# Design review: a minibinder against a bacterial TRX domain-containing protein

The target was a bacterial Spermatogenesis-associated protein 20-like TRX domain-containing protein, possibly represented here by a single domain.

Target sequence: MHSFFTNFKQNQLILLVLFLLFSSSPALSQKVSANVSQTIQWHEWSDETFALAREQNKLVLLDIGAQWCQFCKKMEAVTYTDTKVVKIVNENYIAIKADIEVSGDVQLLYGSFGVPGTIILTPDRDELNKRRGYIAPQQMQWHLLGNLQDAPDAVVSSNNQ

Starting design, an 86-residue minibinder: MVSERERRILAAVMRSFRKLLPEDAKRELKDPDEFTEEDFEDLLRFLNTDDDAEAERILAKLGVLPEYYEMAKIFLTARGQRYLRQ

Predicted structure:
């Protein structure tokens, strides 16, 4: 009983101190723009999502699945929780998770492709490539990196100038 | 057989792959700036084949070490499909 209450009070004090230190640090303010989530931020298939991808100059990673799909659950639990995969996705992609039995547009475009399905698109919805089946974390890292250009056209033009 | 556009793309794709390798593996890789006509034809064939044995034979010929065959198949196929088939 005493140990439990002591730990609870100590946790509250630690949280308050960490909050104050975080709020007063100028270096953390400079790092706010690199506020990378430790999990993938999943979006729905929508015009707003593709507009976001265009605004941020990112590709679209479409993960198609279904509630009955065991390998989809494995990819969600293993591949899309890998620290390196999460970093690559959040930095370079807007991620869409779609259920082929719920999302009509995705079912129309990819319903016969198979699940799990991994599709890479441009912000204009142009398909760059697609892969059927389970993709392990290391294979996903290579695949996601392979779909990126070394530099955007603007960066390449700057290097040539 | 391989167009000038395709050669530029294939060389760029290989340079990007090379950047991901550790230094000892970079030394084994054939330099894309020194690719022959045969090297470009082989790399284009690699990107179009579903035959794993043929793919790995081509990668070996280009100086890709066996421990990087899977990486090469995944990365080069994704990068090449972006530029050559679309």
């Amino acid at each position: 009983m005493h140990s439990f209450f002591t730990n609870f009070k100590q946790n509250q004090l630690i949280l308050l101190v960490l909050f104050l230190l975080f709020s007063s640090s100028p270096a953390l303010s400079q790092k706010v723009s690199a506020n990378v989530s430790q999990t993938i931020q999943w979006h729905e298939w929508s015009d707003e999502t593709f507009a976001l991808a265009r605004e941020q100059n990112k590709l679209v990673l479409l993960d198609i699945g279904a509630q009955w799909c065991q390998f989809c659950k494995k990819m969600e639990a293993v591949t899309y929780t890998d620290t390196k995969v999460v970093k690559i996705v959040n930095e370079n992609y807007i991620a869409i998770k779609a259920d082929i039995e719920v999302s009509g547009d995705v079912q129309l475009l990819y319903g016969s492709f198979g699940v799990p399905g991994t599709i890479i698109l441009t912000p204009d919805r142009d398909e760059l490539n697609k892969r059927r089946g389970y993709i392990a974390p290391q294979q996903m890292q290579w695949h996601l990196l392979g779909n990126l250009q070394d530099a955007p056209d603007a960066v390449v033009s700057s290097n040539n100038q | 057989m391989v167009s000038e556009r395709e050669r530029r793309i294939l060389a760029a794709v290989m340079r990007s792959f090379r950047k991901l390798l550790p230094e000892d593996a970079k030394r084994e890789l054939k330099d894309p700036d020194e690719f022959t006509e045969e090297d470009f034809e082989d790399l284009l064939r690699f990107l179009n084949t579903d035959d794993d044995a043929e793919a790995e034979r081509i990668l070996a010929k280009l100086g890709v070490l066996p421990e990087y065959y899977e990486m090469a198949k995944i990365f080069l196929t994704a990068r090449g499909q972006r530029y050559l088939r679309q």

Every structure and every verdict on binding in this review was computed, and none was measured.

The starting design sat mainly with its fifth helix against a target helix and the loop following it. Binder E70 hydrogen-bonded to target Q139, while binder M71, I74, F75 and A78 together covered target Q139, W142, H143, L145 and G146. Binder R79 bonded to the target backbone at L145, G146 and L148 and formed a salt bridge with target D150.

Further along, binder R82 lay against target L128 and Q149 and bonded to the backbone of target N147, and binder Y83 also rested on Q149. From the binder's first helix, S16 hydrogen-bonded to target D150.

Each variant was made from the best design so far and compared with it. All substitutions were in the binder.

## The fifth helix against the target's helix and strand

For E70→D with F75→Y, the predicted binding outlook was likely neutral. The shorter aspartate lost the hydrogen bond to target Q139 and only grazed W142, while tyrosine covered target L145 and G146 as phenylalanine had. The binder also shifted on the target. The result suggested that either aromatic ring could serve at position 75 and that the Q139 bond was dispensable in this setting. The starting design was retained.

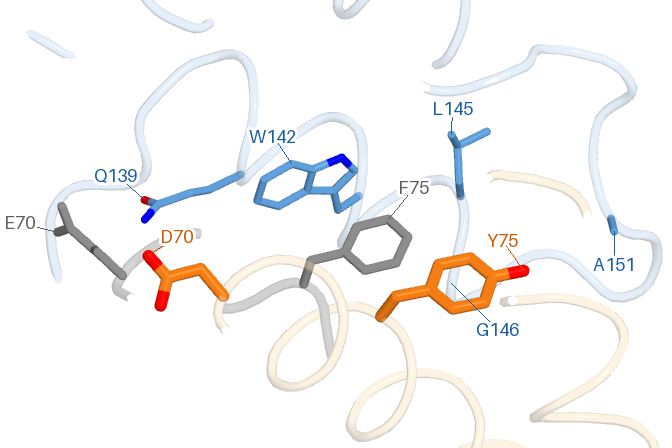
E70→D and F75→Y near target Q139, W142, L145 and G146, with old side chains in gray, new ones in orange and target residues in blue. Each close-up shows one of several predicted models, with close polar atoms joined by dashes; only those that persist from model to model count as bonds in the text.

K19→Y with Q81→L was a large loss for predicted binding, and was dropped. K19, in the first helix, had made no stable contact, and Q81, in the fifth, had only brushed target L128 and N129. The variant could not be placed reliably on the target, and the sparse original contacts did not explain the loss.

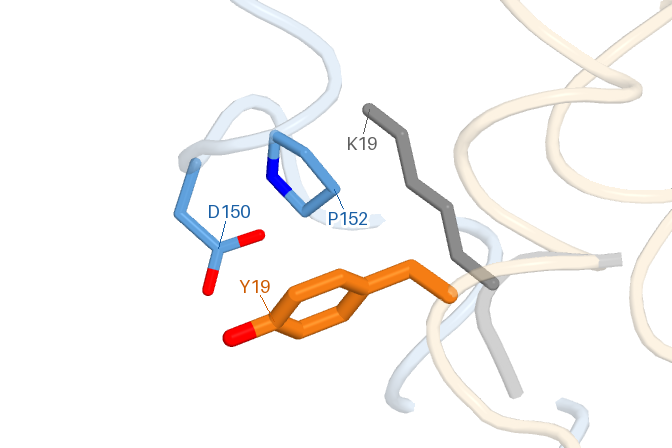
K19→Y, shown with target D150 and P152.

The variant with R79→Y and Q81→E was predicted to engage the target more strongly than the starting design did. Tyrosine gave up the arginine's bonds and salt bridge, instead lying against target Q149 and bonding to the backbone of D150. Glutamate settled against target N129 and formed a salt bridge with R131, which neutral glutamine could not do. Target Q149 also gained contact with binder S16 and F75 while losing it with R82. Either the new charge pair or the rearrangement around Q149 could have helped, and both substitutions were carried forward.

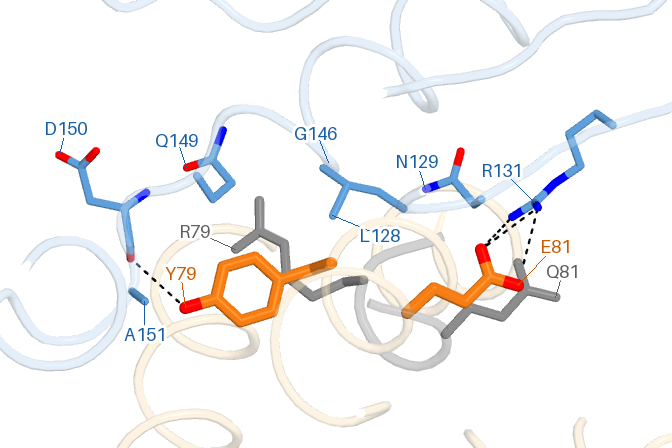
R79→Y and Q81→E, shown with target N129, R131, Q149 and D150.

With R5→K and E81→Q, the binder's modelled grip loosened. In the first helix, lysine lost the marginal contact that R5 had with target V155. Glutamine at 81 lost the salt bridge to target R131 and merely skimmed L128 and N129. Since glutamine is close to glutamate in size, the missing charge seemed the likelier cause, though it was not tested alone. Neither substitution was kept.

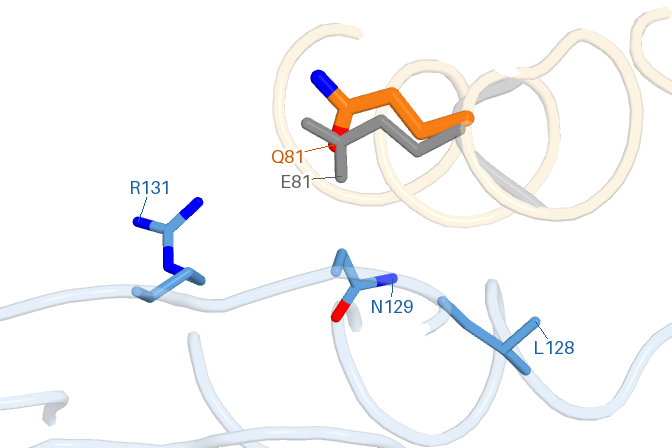
E81→Q beside target L128, N129 and R131.

## The first helix and the target's loop

The computed binding outlook for R8→I with A12→H was likely positive. R8 had hardly reached target P152, whereas isoleucine rested on both P152 and V155, nonpolar side chains that suit a branched hydrocarbon. Histidine preserved the alanine's contact with target P152 and added a hydrogen bond to the backbone of D150. Both substitutions entered the best design so far, with their separate contributions unresolved.

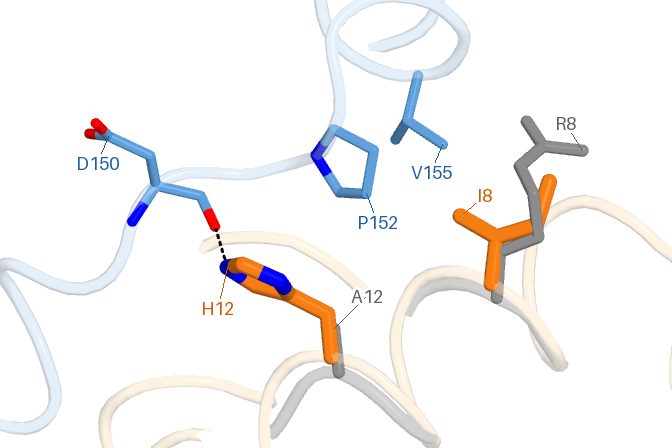
R8→I and A12→H, shown with target D150, P152 and V155.

H12→R with E81→P was a predicted loss for binding, and was set aside. Arginine lost the histidine's contacts and only grazed target Q149 and D150. Proline, which tends to disrupt helices, lost touch with target N129 and R131. The binder shifted, bringing its V13 onto target Q149 and its L20 onto target L145, while its R5 and I8 left the target's P152–V155 patch. The new contacts apparently did not make up for those lost.

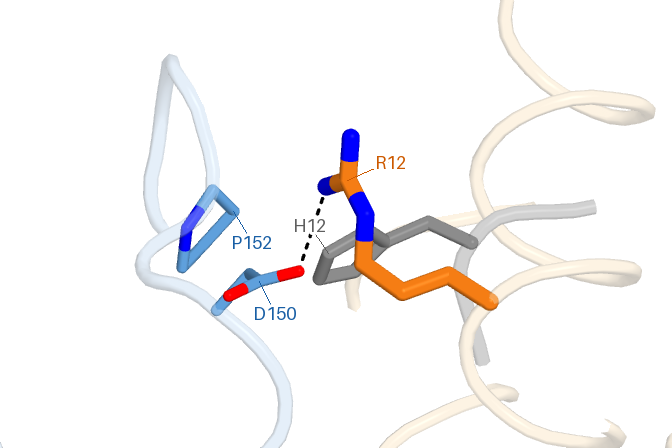
H12→R beside target D150 and P152.

## The two ends of the fifth helix

The variant with R5→H and R82→N was predicted to engage the target less strongly than the best design so far did. Histidine kept position 5 against target V155. R82 had reached target L59 and L128 and the backbone of N147, while the shorter asparagine kept L128, lost L59 and bonded to N129 and N147. Binder Y83 traded contacts at target D150 and A151 for others at N147 and Q149, and binder I8 lost target V155. The new hydrogen bonds seemingly could not replace the lost reach and packing, and the pair was dropped.

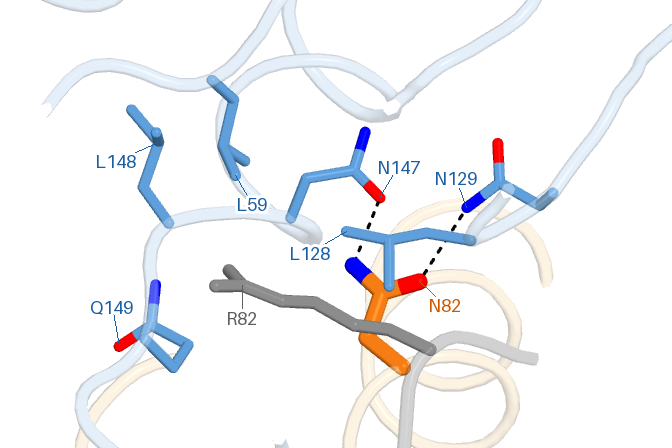
R82→N among target L59, L128, N129 and N147.

With R82→E and Y83→M, the predicted grip loosened sharply, and neither was kept. No dependable bound structure emerged. The substitutions reversed the charge at 82 and removed a tyrosine that had lain on target D150 and A151 and bonded to the A151 backbone. Repulsion between the new glutamate and target D150 was one possible cause.

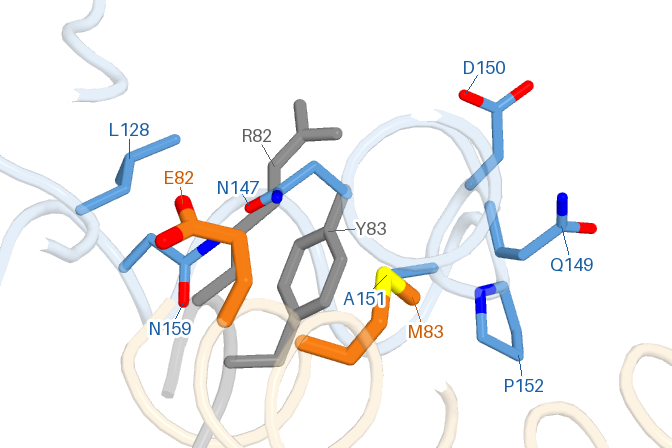
R82→E and Y83→M, laid onto the earlier design's pose, with target L128, N147, D150 and A151.

For E70→W with E81→F, the predicted binding outlook was strongly negative, and the pair was discarded. Bulky aromatics replaced the glutamates that had bonded to target Q139 and paired with target R131. The variant's placement was uncertain, so a poor match to these polar partners could only be inferred.

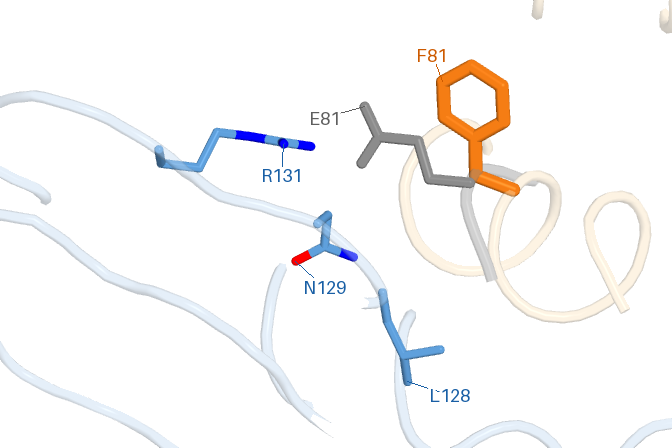
E81→F, laid onto the earlier design's pose, with target L128, N129 and R131.

H12→A with Y83→H was a gain for predicted binding. Alanine kept the contact with target P152 but gave up the backbone bond to D150. Histidine at 83 stayed against target D150 and A151 and bonded to the backbone of Q149 instead of A151. Next to it, binder R82 gained a bond to the same Q149 backbone and a salt bridge with target D150. The smaller ring may have let R82 settle against the loop, and H12 appeared dispensable. Both substitutions were carried forward.

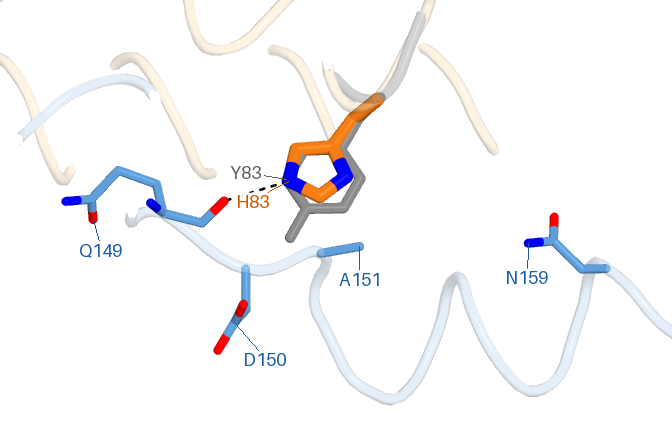
Y83→H beside target Q149, D150 and A151.

## The nonpolar patch at target P152 and V155

The variant with I8→R and L43→F was predicted to engage the target less strongly than the best design so far did, and was not kept. Arginine made no lasting contact where isoleucine had covered target P152 and V155. Binder R5 and I9 also came off V155, and R82 lost its bond to the target Q149 backbone. Position 43, in the third helix, had no stable target contact before or after. This pointed to position 8, although an effect of F43 on the fold remained possible.

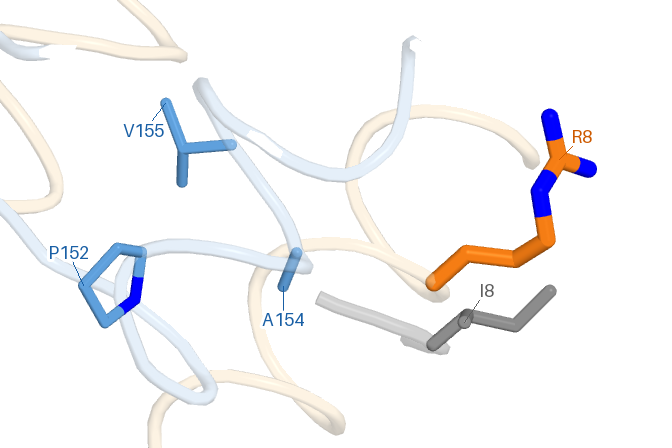
I8→R, shown with target P152, A154 and V155.

With I8→Q and E81→L, the modelled grip loosened greatly, and both were dropped. No reliable complex was obtained. The pair put a polar residue where the binder had met target P152 and V155, and a nonpolar one where it had met target R131, plausibly mismatching both sites.

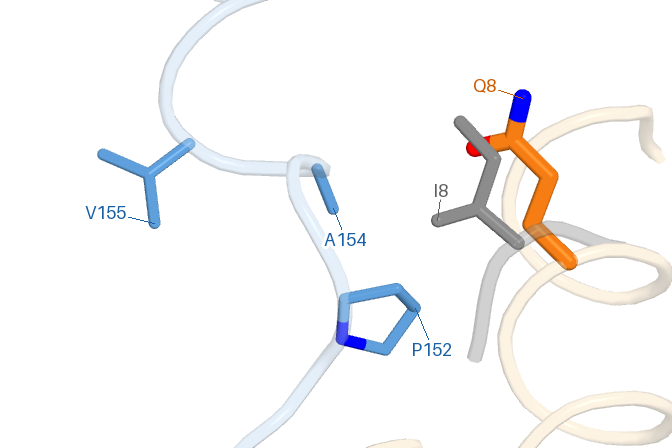
I8→Q, shown with target P152, A154 and V155.

The computed outlook for I8→T with A78→W was strongly negative, and neither was retained. Threonine offered less nonpolar surface for target P152 and V155. A78 had sat against target G146, where the lack of a side chain lets helices approach closely. Tryptophan probably could not fit there, but the variant's position was too uncertain to confirm a clash.

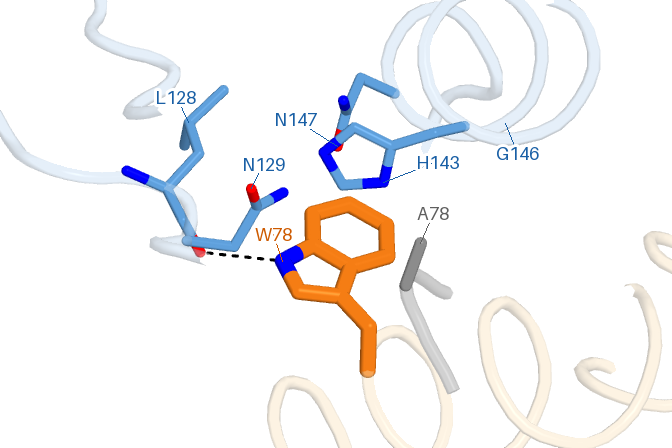
A78→W among target N129, H143, G146 and N147.

## Target Q149 and the surrounding interface

R5→E with Y79→R was a large predicted loss for binding, and was discarded. R5 had rested on target V155, while Y79 had lain against target Q149 and bonded to the D150 backbone. No trustworthy arrangement replaced these contacts. Since arginine at 79 had been accommodated in the starting design, the loss may have reflected the charge reversal at 5, the changed surroundings of 79, or both.

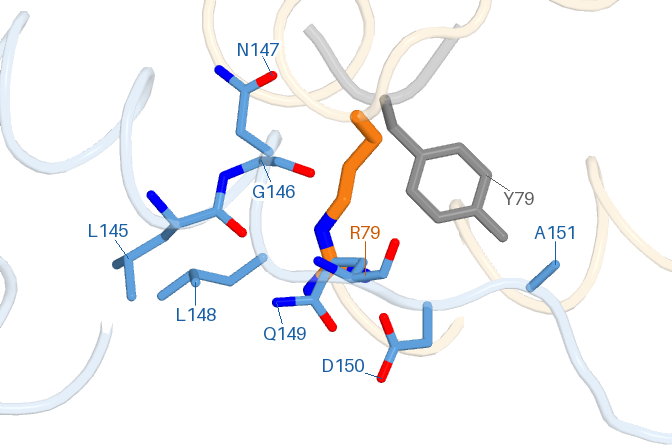
Y79→R, laid onto the earlier design's pose, with target L145, G146, Q149 and D150.

The variant with S16→D and F75→R was predicted to engage the target far less strongly than the best design so far did, and was dropped. S16 had bonded to target Q149, and F75 had covered target L145, G146 and Q149. The new contacts could not be resolved. Aspartate may have been repelled by nearby target D150, and arginine may have been costly to bury in place of a ring.

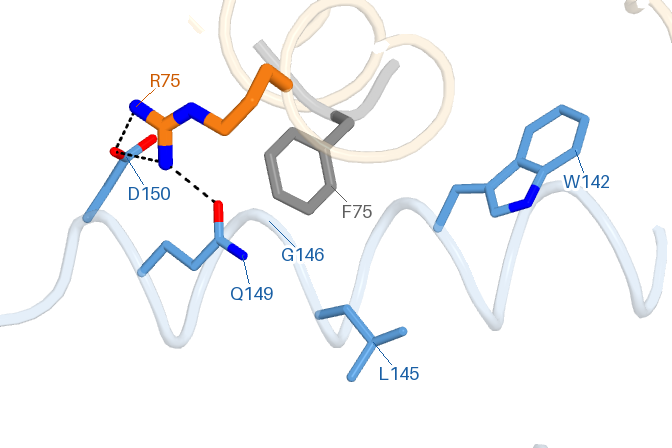
F75→R beside target W142, L145, G146 and Q149.

With E70→K and E81→L, the expected grip loosened drastically, and neither was kept. Lysine reversed the charge beside target Q139 and W142, and leucine removed the partner of target R131. The binder found no well-defined position. Every variant containing L81 had fared similarly, so little could be concluded about lysine itself.

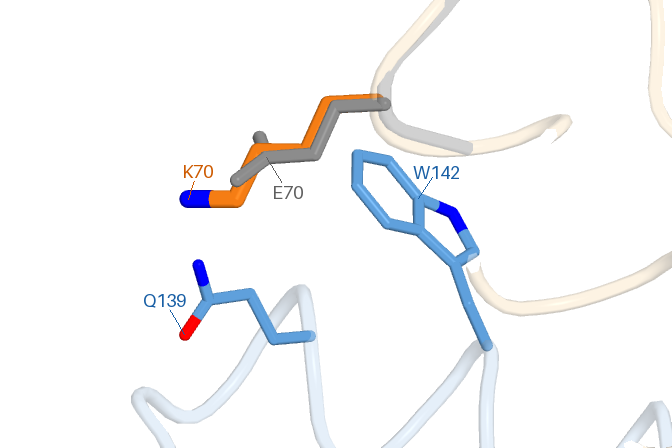
E70→K, laid onto the earlier design's pose, with target Q139 and W142.

For Y79→Q with E81→H, the predicted binding outlook was strongly negative, and the pair was set aside. Glutamine touched target G146 instead of Q149 and D150, while histidine lost the R131 salt bridge and only brushed target N129. The backbone of binder A78 gained a bond to N129, but binder R5 and I8 left the target's P152–V155 patch. Changes in the fifth helix thus appeared to unseat the first as well.

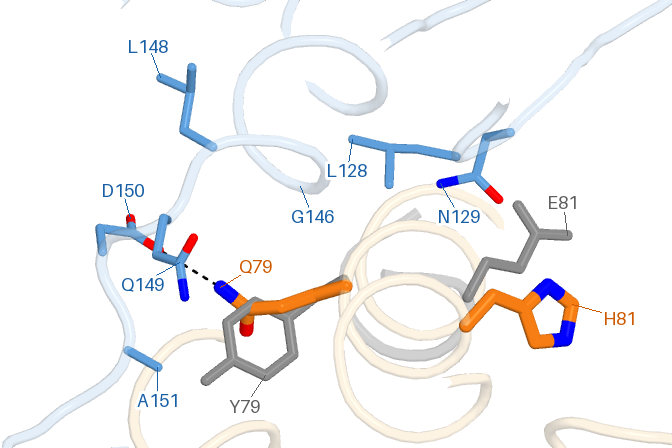
Y79→Q and E81→H, shown with target N129, G146, Q149 and D150.

## The interface as a whole

The best design overall came from the H12→A and Y83→H variant and was predicted to bind far better than the start. Its net substitutions were R8→I, R79→Y, Q81→E and Y83→H.

Final sequence: MVSERERIILAAVMRSFRKLLPEDAKRELKDPDEFTEEDFEDLLRFLNTDDDAEAERILAKLGVLPEYYEMAKIFLTAYGERHLRQ

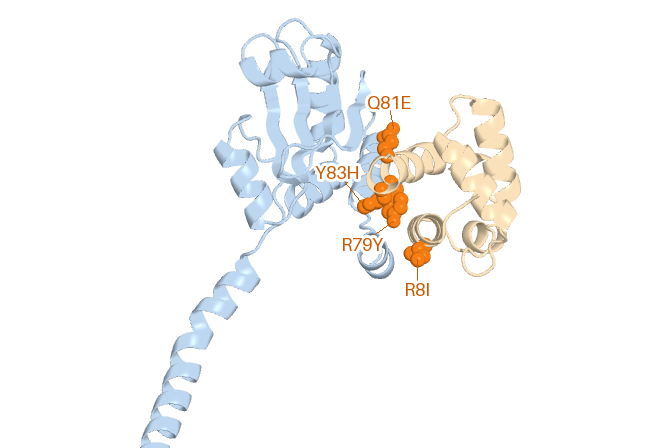
The final complex, with the target in pale blue, the binder in pale orange and side chains that differ from the start as orange spheres.

Because substitutions came in pairs, preferences at single positions remain inferences. The predictions favored a nonpolar core of binder M71, I74, an aromatic at 75 and a small residue at 78 against the target helix around W142 and G146. Beside it, position 70 accepted either acidic residue. On the first helix, they favored a branched nonpolar residue at 8, supported by R5, I9 and A12 over target P152 and V155.

For the polar contacts, the predictions favored glutamate at binder position 81, opposite target R131. At the target's Q149–A151 loop, they favored binder S16, Y79, R82 and H83, which combined packing with hydrogen bonds, mostly to the backbone, and a salt bridge from R82 to D150.

The predictions disfavored every variant that replaced E81, Y79, R82 or I8. They also argued, less directly, against bulk at 78 and against charge at 16 or 75.